User: The target is a DUF3850 domain-containing protein from Ruminococcus.

Target sequence: MLHDLKIAPEWFETVISGIKTFEVRREDDKVFHPNDVLQLREFDGKKYTGRQCIADVRFVLRGEYCRDGYCIMSIVVRDRADRALDIKPCPFCPEGKGKLEKTGNLIYVKCDTCGATGTCVAIAENYCANDAAIELWNRRSNK

Starting nanobody, numbered sequentially along the chain: DVQLVESGGGLVQPGGSLRLSCAASESTLSLYNVAWYRQGPGEQRELVAVILRDGSAEYADSVKGRFTISRDNAKNMVYLLMSNLRPEDTAVYYCNRNTGRPWGQGTQVTVSS

In silico complex, binder last:
Amino acid sequence: MLHDLKIAPEWFETVISGIKTFEVRREDDKVFHPNDVLQLREFDGKKYTGRQCIADVRFVLRGEYCRDGYCIMSIVVRDRADRALDIKPCPFCPEGKGKLEKTGNLIYVKCDTCGATGTCVAIAENYCANDAAIELWNRRSNK
Amino acid sequence: DVQLVESGGGLVQPGGSLRLSCAASESTLSLYNVAWYRQGPGEQRELVAVILRDGSAEYADSVKGRFTISRDNAKNMVYLLMSNLRPEDTAVYYCNRNTGRPWGQGTQVTVSS
Repeated sequence: MLHDLKIAPEWFETVISGIKTFEVRREDDKVFHPNDVLQLREFDGKKYTGRQCIADVRFVLRGEYCRDGYCIMSIVVRDRADRALDIKPCPFCPEGKGKLEKTGNLIYVKCDTCGATGTCVAIAENYCANDAAIELWNRRSNK
Repeated sequence: DVQLVESGGGLVQPGGSLRLSCAASESTLSLYNVAWYRQGPGEQRELVAVILRDGSAEYADSVKGRFTISRDNAKNMVYLLMSNLRPEDTAVYYCNRNTGRPWGQGTQVTVSS
């Protein structure tokens, strides 16, 4: 089951960094099970910030070690969709825009005007290949 | 940075089907997680389905078994196939790859006899 949940910014940081591998939630209107999927959307108390991640529920603890009505979930972050870095401007031309391009199993940033490319990254082994390719491009665009 | 364009909505009878489309002109959608949301009259926008970069799909309980999210990498499109539609599915449907980005105009789905 897919659950859409709010998470405070300080807890969001600890989850996406890998420090916090669990979630504590009240089960009022929602009941959590192993193999459920969480979309965790960062909410600062007034608005959604735009950051979010997808986590799998691996285990659910209930009973005497939990406050009444609460569970503790073991989670594994599957994807951090909000970690896509912005692509910096092309370092070689004033109006060129970098775009992600894929050739076979390689991904890289390429300027749509002058054809400059960043370092290629292999896609097949890395869910964060977009971010890596953008990071390598952004280092070359150090402006 | 570029909002996605939704299409394929319309008026349909209960039990009917529609296929919604999500298009981007400047992004390679297969490199991102793409989600469908909906907002009914006077309601909050709710998550309906998500297709992940690895191709796996996840659904809200209210639509599981009736809706199918898919993508066509060659056409750079994401789809939501809606089957066995109910009046409670009436909403504006949105796709988004990052909920901090501006929402598109959406596409209206109306399920009514």

All structures are computed rather than measured, as is each verdict on whether a swap strengthens, weakens or maintains binding.

What does R53L in the nanobody's CDR2 do?

Expert: Predicted affinity decreases, so the starting design remains the reference. Arg53 forms a salt bridge with target Asp79 and a hydrogen bond to the backbone of target Tyr127. Leucine can supply neither, which may be why this design has no reliable pose.

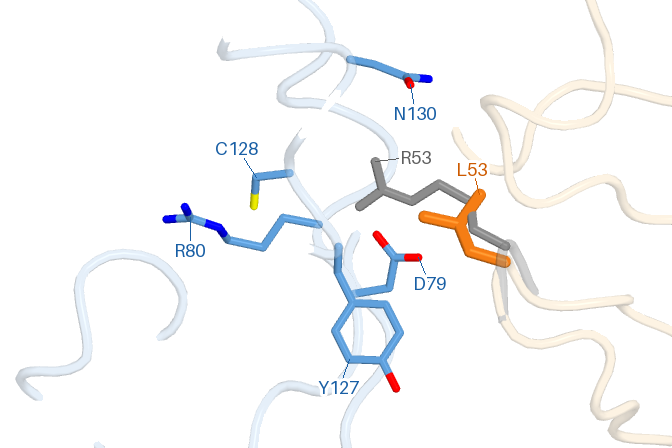
R53L on the reference pose near target Asp79 and Tyr127, with the old side chain gray, the new one orange and target residues blue. Each close-up shows one of several predicted models, with close polar atoms joined by dashes; only those that persist from model to model count as bonds in the text.

User: And D54N, next door?

Expert: It gives a predicted loss. Asp54 has no lasting contact with the target, yet neutralizing it leaves the nanobody's placement uncertain. The contacts don't explain why.

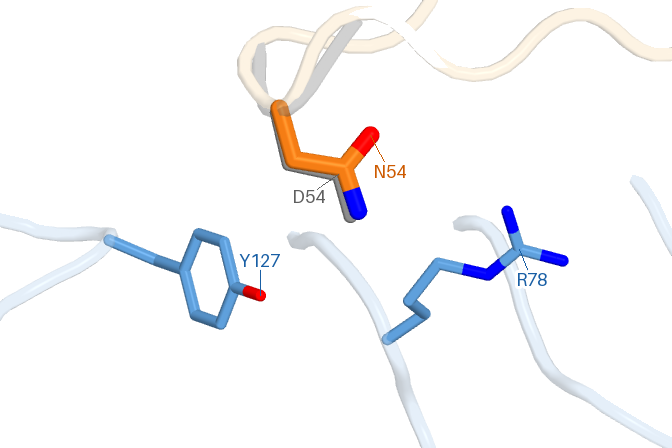
D54N on the reference pose, near target Arg78 and Tyr127.

User: What about E26D + E58K, in CDR1 and CDR2?

Expert: Predicted affinity decreases, with no dependable pose. Glu26 only grazes target Lys99, whereas Glu58 rests against the target's Leu2 and Val37 and pairs with its Arg78. Lysine would bring like charges together there, a plausible cause, though neither swap is tested alone.

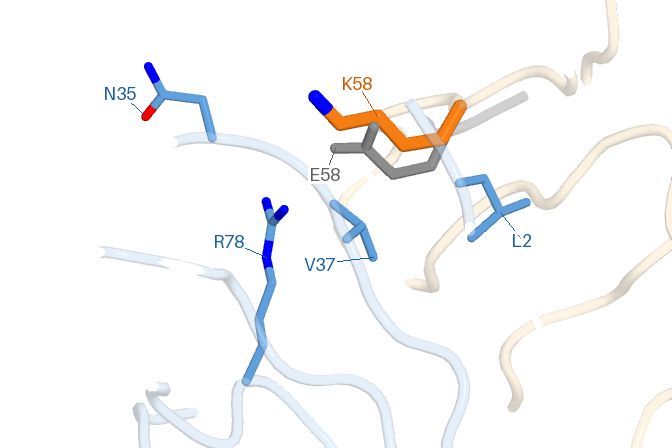
E58K with target Leu2, Val37 and Arg78.

User: How does L52R in CDR2 fare?

Expert: The result is a predicted loss. Leu52 lies against target Ile54 and Arg78, while the arginine design cannot be placed with confidence. A positive charge probably suits neither the hydrophobic isoleucine nor another arginine.

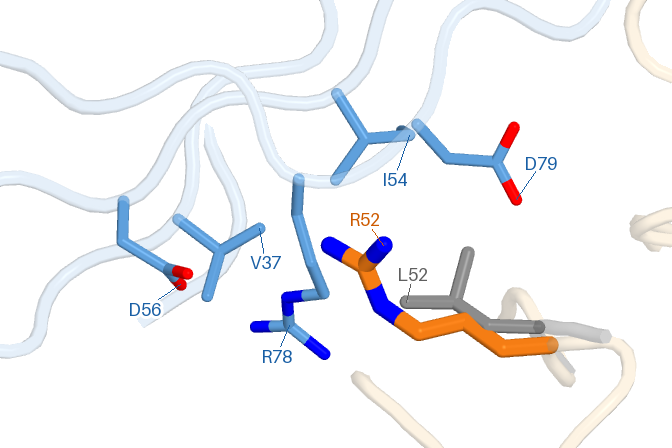
L52R on the reference pose, near target Ile54 and Arg78.

User: And L52Y?

Expert: Predicted affinity decreases, again without a settled pose. Tyrosine is uncharged, so charge cannot explain both results. Both replacements are larger than leucine, suggesting limited room beside target Ile54 and Arg78.

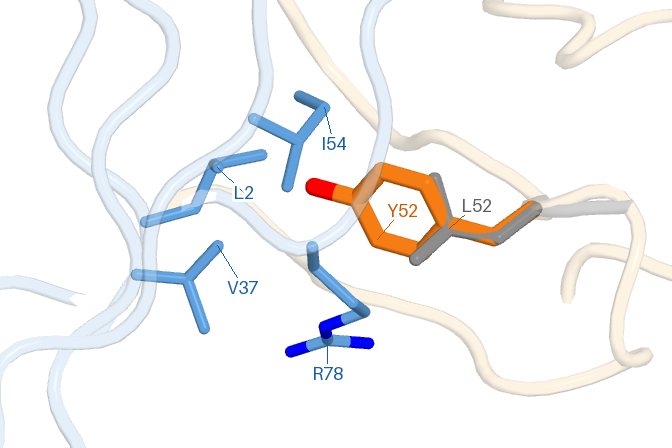
L52Y on the reference pose, near target Ile54 and Arg78.

User: What happens with T99S in CDR3?

Expert: Predicted affinity increases greatly, and this design becomes the reference. Serine, like threonine, only brushes target Gly50 and Gln52. The new contacts arise elsewhere: nanobody Leu31 meets target Lys102, and nanobody Val50 meets target Leu2. Shedding a methyl group may let the nanobody settle differently, but the local contacts don't account for so large a change.

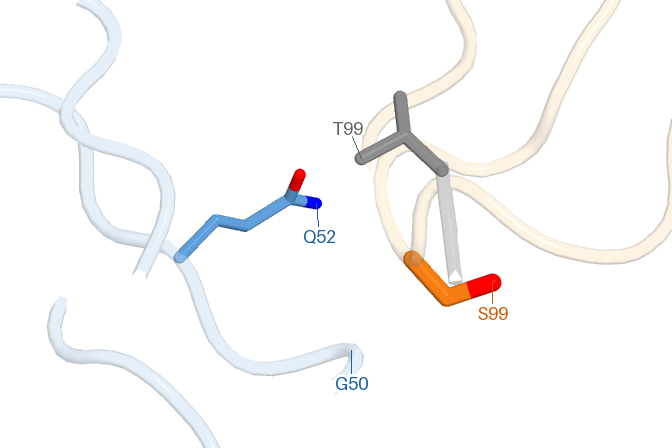
T99S near target Gly50 and Gln52, with the previous nanobody laid onto the new pose.

User: What about its neighbor, with N98H?

Expert: That brings a large predicted loss. Asn98 hardly reaches target Gly50, whereas histidine hydrogen-bonds to that residue's backbone and presses against both it and target Asp82. The added contacts don't explain the result, and show that touching more need not help.

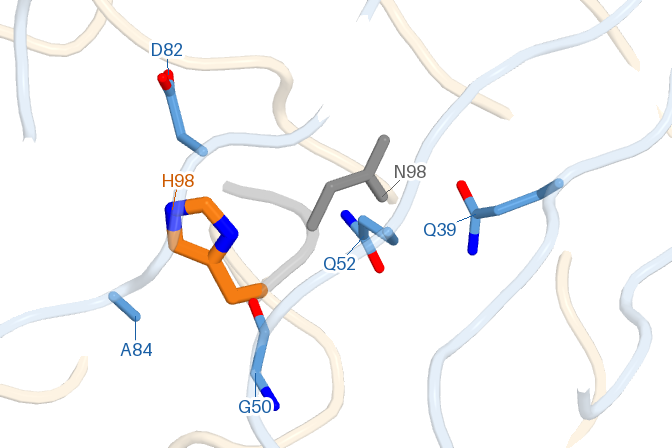
N98H with target Gly50, Gln52 and Asp82.

User: How does N33H in CDR1 do?

Expert: Predicted affinity decreases sharply. Asn33 hydrogen-bonds to target Asp79, and with histidine no trustworthy pose emerges. The ring can form hydrogen bonds too, but perhaps not with the geometry this site needs.

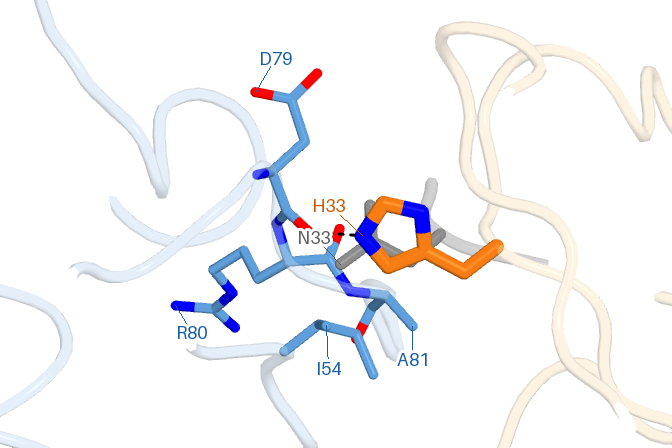
N33H with target Ile54 and Asp79.

User: And S56P + E58S, both in CDR2?

Expert: Together they cause a large predicted loss and an uncertain pose. Ser56 hydrogen-bonds to target Arg78, and Glu58 forms a salt bridge with it while touching target Leu2 and Val37. Proline lacks the hydroxyl and restricts the backbone, and serine lacks glutamate's charge and reach. Either swap could be responsible.

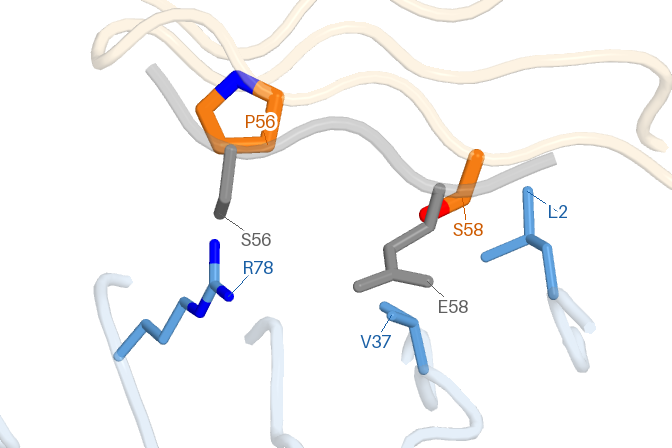
S56P + E58S with target Leu2, Val37 and Arg78.

User: What does Y32G in CDR1 do?

Expert: Predicted affinity decreases steeply. Tyr32 leans on target Leu100; glycine merely skims target Asp82, and the pose shifts. Nanobody Leu31 loses the target's Leu100, Lys102 and Ile107. Nanobody Ser30 gains a hydrogen bond to target Asp131, and Asn33 and Glu58 settle against target Asp82 and Arg78 respectively, apparently without making up for the lost packing.

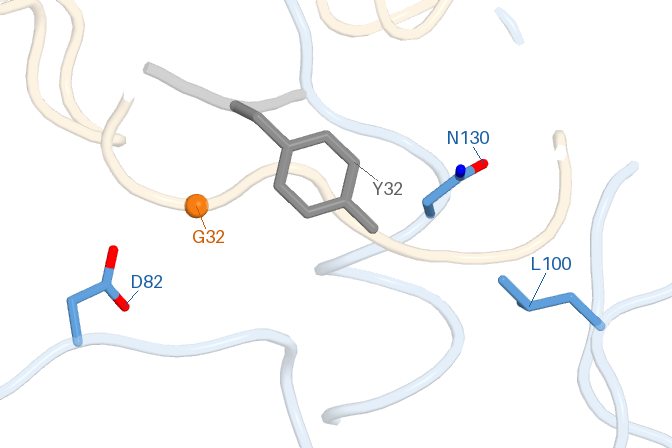
Y32G with target Asp82, Leu100 and Asn130.

User: What about N33D?

Expert: A large predicted loss follows, with no reliable placement. Aspartate keeps asparagine's size but replaces the hydrogen-bond donor with a negative charge, which probably repels target Asp79.

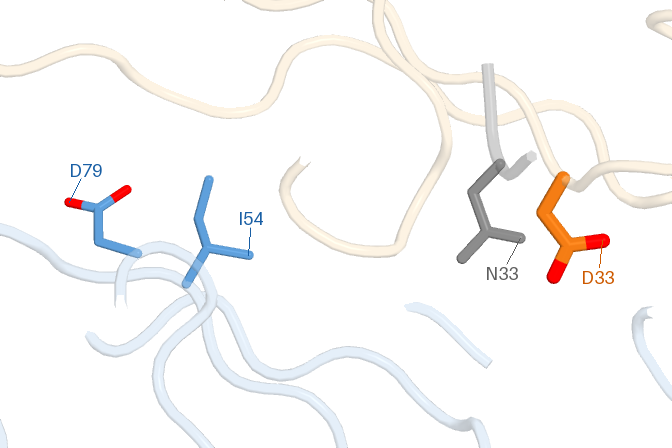
N33D with target Ile54 and Asp79.

User: And S27P + R97S, in CDR1 and CDR3?

Expert: Predicted affinity decreases greatly. Neither serine nor proline at 27 holds a contact with the target. Arg97 lightly touches target Gln52, and serine just as lightly touches target Gly50 and Gln52. These contacts explain little; altered loop shape is possible, but the swaps cannot be separated.

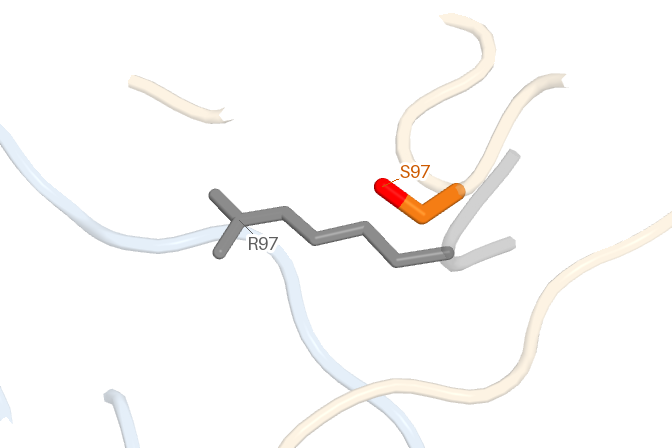
R97S, with no target residue close enough to be drawn.

User: How does N33R fare?

Expert: It produces a large predicted loss and no convincing pose. Arginine could in principle replace Asn33's hydrogen bond to target Asp79 with a salt bridge, but it may be too long. Complementary charge alone seems insufficient.

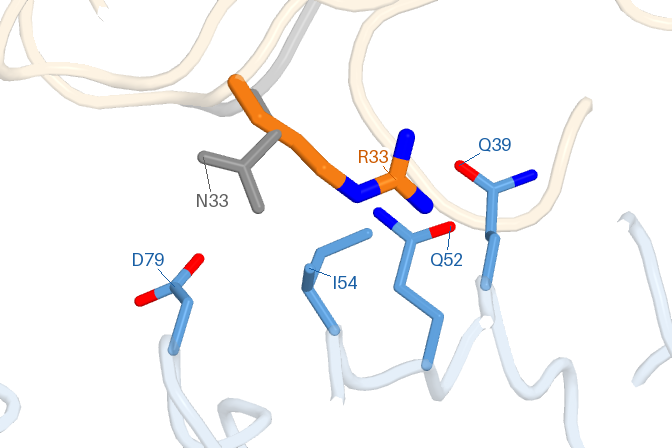
N33R on the reference pose, near target Gln52, Ile54 and Asp79.

User: What about Y32E?

Expert: Predicted affinity decreases sharply, and the placement is uncertain. Glutamate puts a charge where the ring meets hydrophobic target Leu100. Taken with the glycine result, this suggests the aromatic bulk matters.

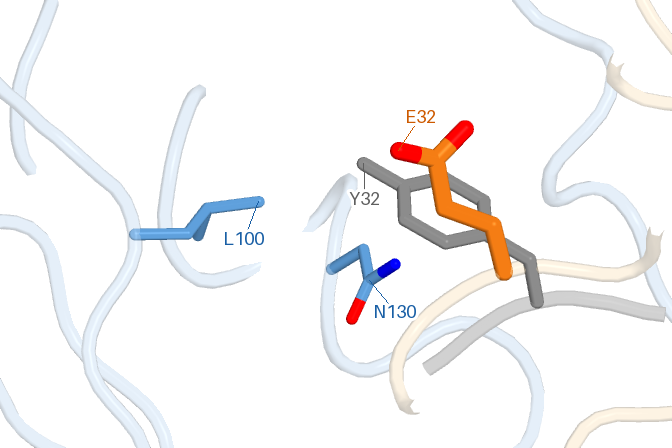
Y32E with target Leu100 and Asn130.

User: And T28S + N33Q, both in CDR1?

Expert: The pair gives a large predicted loss, without a dependable pose. Thr28 only grazes target Leu100 and Glu101. Glutamine keeps Asn33's amide but adds a carbon, possibly misaligning the hydrogen bond to target Asp79. That fits the other swaps at 33, although T28S may contribute.

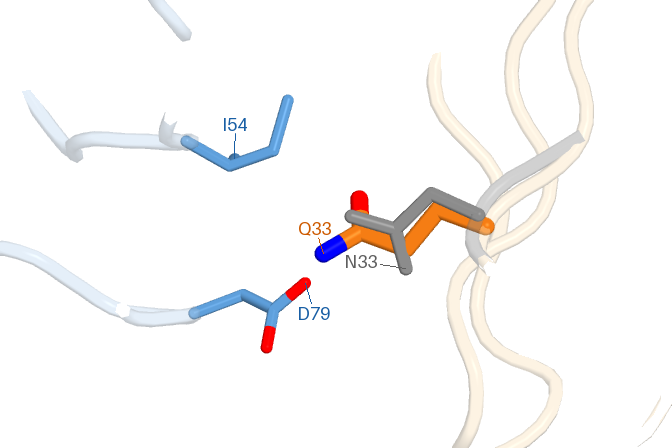
N33Q on the reference pose, near target Ile54 and Asp79.

User: What does T28D + V50I do, in CDR1 and CDR2?

Expert: Predicted affinity increases, making this the reference, with Ser99 retained. Asp28 gives up threonine's faint contacts and forms no stable ones. Ile50, like valine, sits against target Leu2, and its extra carbon may fill that hydrophobic spot better. Neither swap can be credited alone.

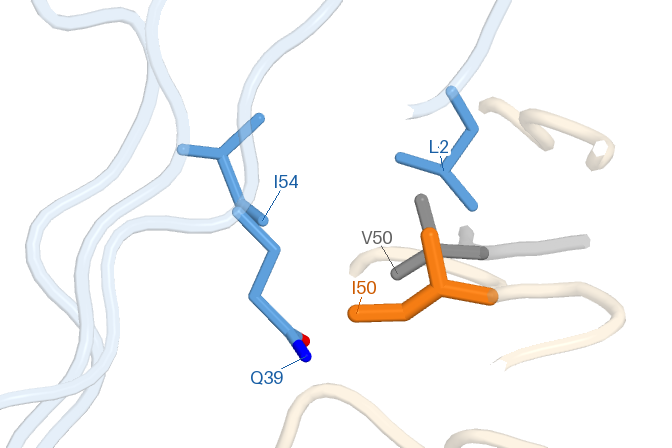
V50I with target Leu2, Gln39 and Ile54.

User: How about I50Q + S99T, in CDR2 and CDR3?

Expert: There is a large predicted loss, and no clear pose. Glutamine brings a polar amide to Ile50's contact with target Leu2. In the current reference, Ser99 nestles against target Arg41 and Gly50 and hydrogen-bonds to Gln52, where threonine's methyl might crowd it. That agrees with the earlier preference for serine, but both swaps could matter.

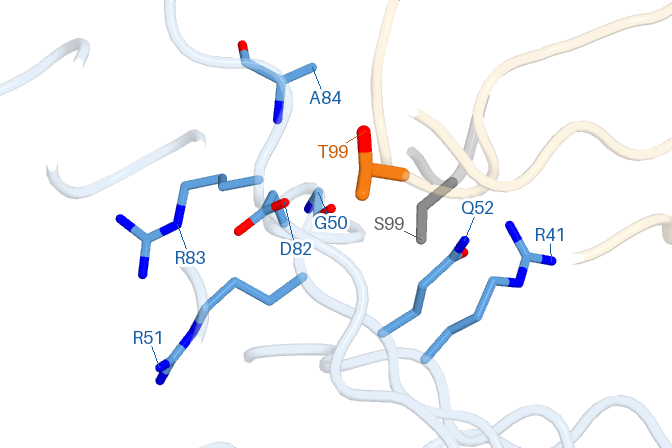
S99T on the reference pose, near target Arg41, Gly50 and Gln52.

User: And L31N + S56A, in CDR1 and CDR2?

Expert: This yields a predicted gain and becomes the reference. Leu31 contacts target Leu100, Lys102 and Ile107, and its backbone hydrogen-bonds to target Asn130. Asn31 instead lies against target Ile87 and Lys99 and hydrogen-bonds to the backbone of target Gly98 and Leu100. Ala56 gives up serine's hydrogen bond to target Arg78, now scarcely touching it.

Elsewhere, nanobody Asp28 gains packing and a salt bridge with target Lys99, Tyr32 meets target Ala84, and Leu52 loses target Ile54. The new polar contacts in CDR1 may outweigh those surrendered, though the two swaps are not tested separately.

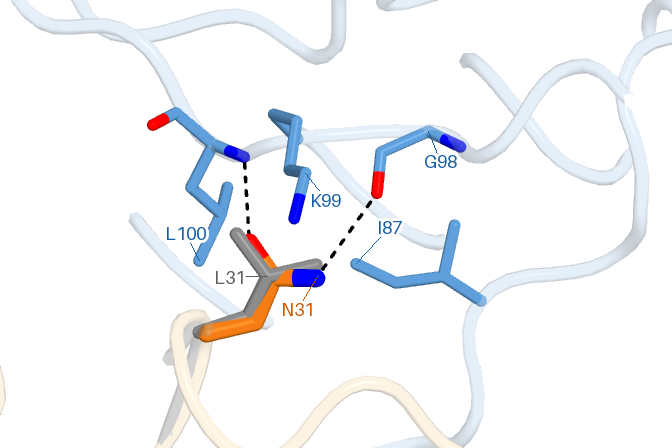
L31N near target Ile87, Gly98, Lys99 and Leu100, with the previous nanobody laid onto the new pose.

User: Which design is best overall?

Expert: The one carrying T28D + L31N + V50I + S56A + T99S. It shows a large predicted gain over the start, with moderate confidence in the modelled interface.

Its sequence: DVQLVESGGGLVQPGGSLRLSCAASESDLSNYNVAWYRQGPGEQRELVAIILRDGAAEYADSVKGRFTISRDNAKNMVYLLMSNLRPEDTAVYYCNRNSGRPWGQGTQVTVSS

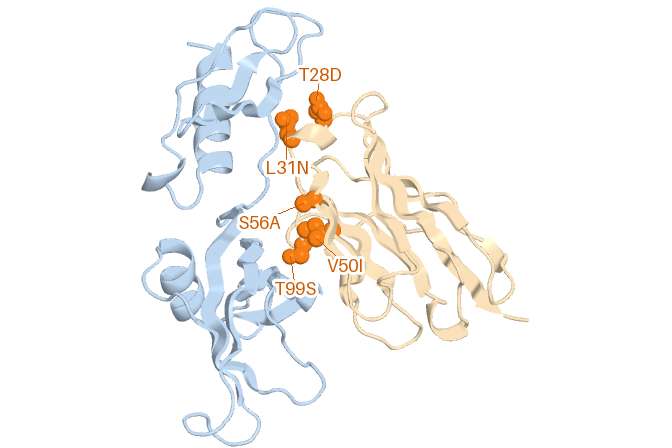
The final complex, with the target pale blue, the nanobody pale orange and side chains that differ from the start as orange spheres.

User: What does this target want from a binder?

Expert: The predictions favor hydrophobic side chains at nanobody positions 47 and 50 against target Leu2, and a leucine-sized one at 52 against target Arg78, which also pairs with nanobody Glu58.

In CDR1, they favor asparagine at 33 for target Asp79 and tyrosine at 32, finally beside target Ala84 and Leu85. Asp28 and Asn31, each introduced with another swap, engage the target's Gly98 to Leu100 stretch. Arginine is preferred over leucine at 53, where it ends up bonding to target Leu100's backbone.

In CDR3, they favor a small serine at 99 for target Gln52 and asparagine at 98 by target Gly50. Nanobody Arg97 and Arg101 complement target Asp86, although nanobody Asp1 leaves a like charge nearby.

The predictions argue against enlarging 52, replacing Asn33 or Asp54, removing the ring at 32, or putting histidine at 98 or threonine at 99. Less certainly, since these swaps come in pairs, they discourage a polar residue at 50 and losing the negative charge at 58.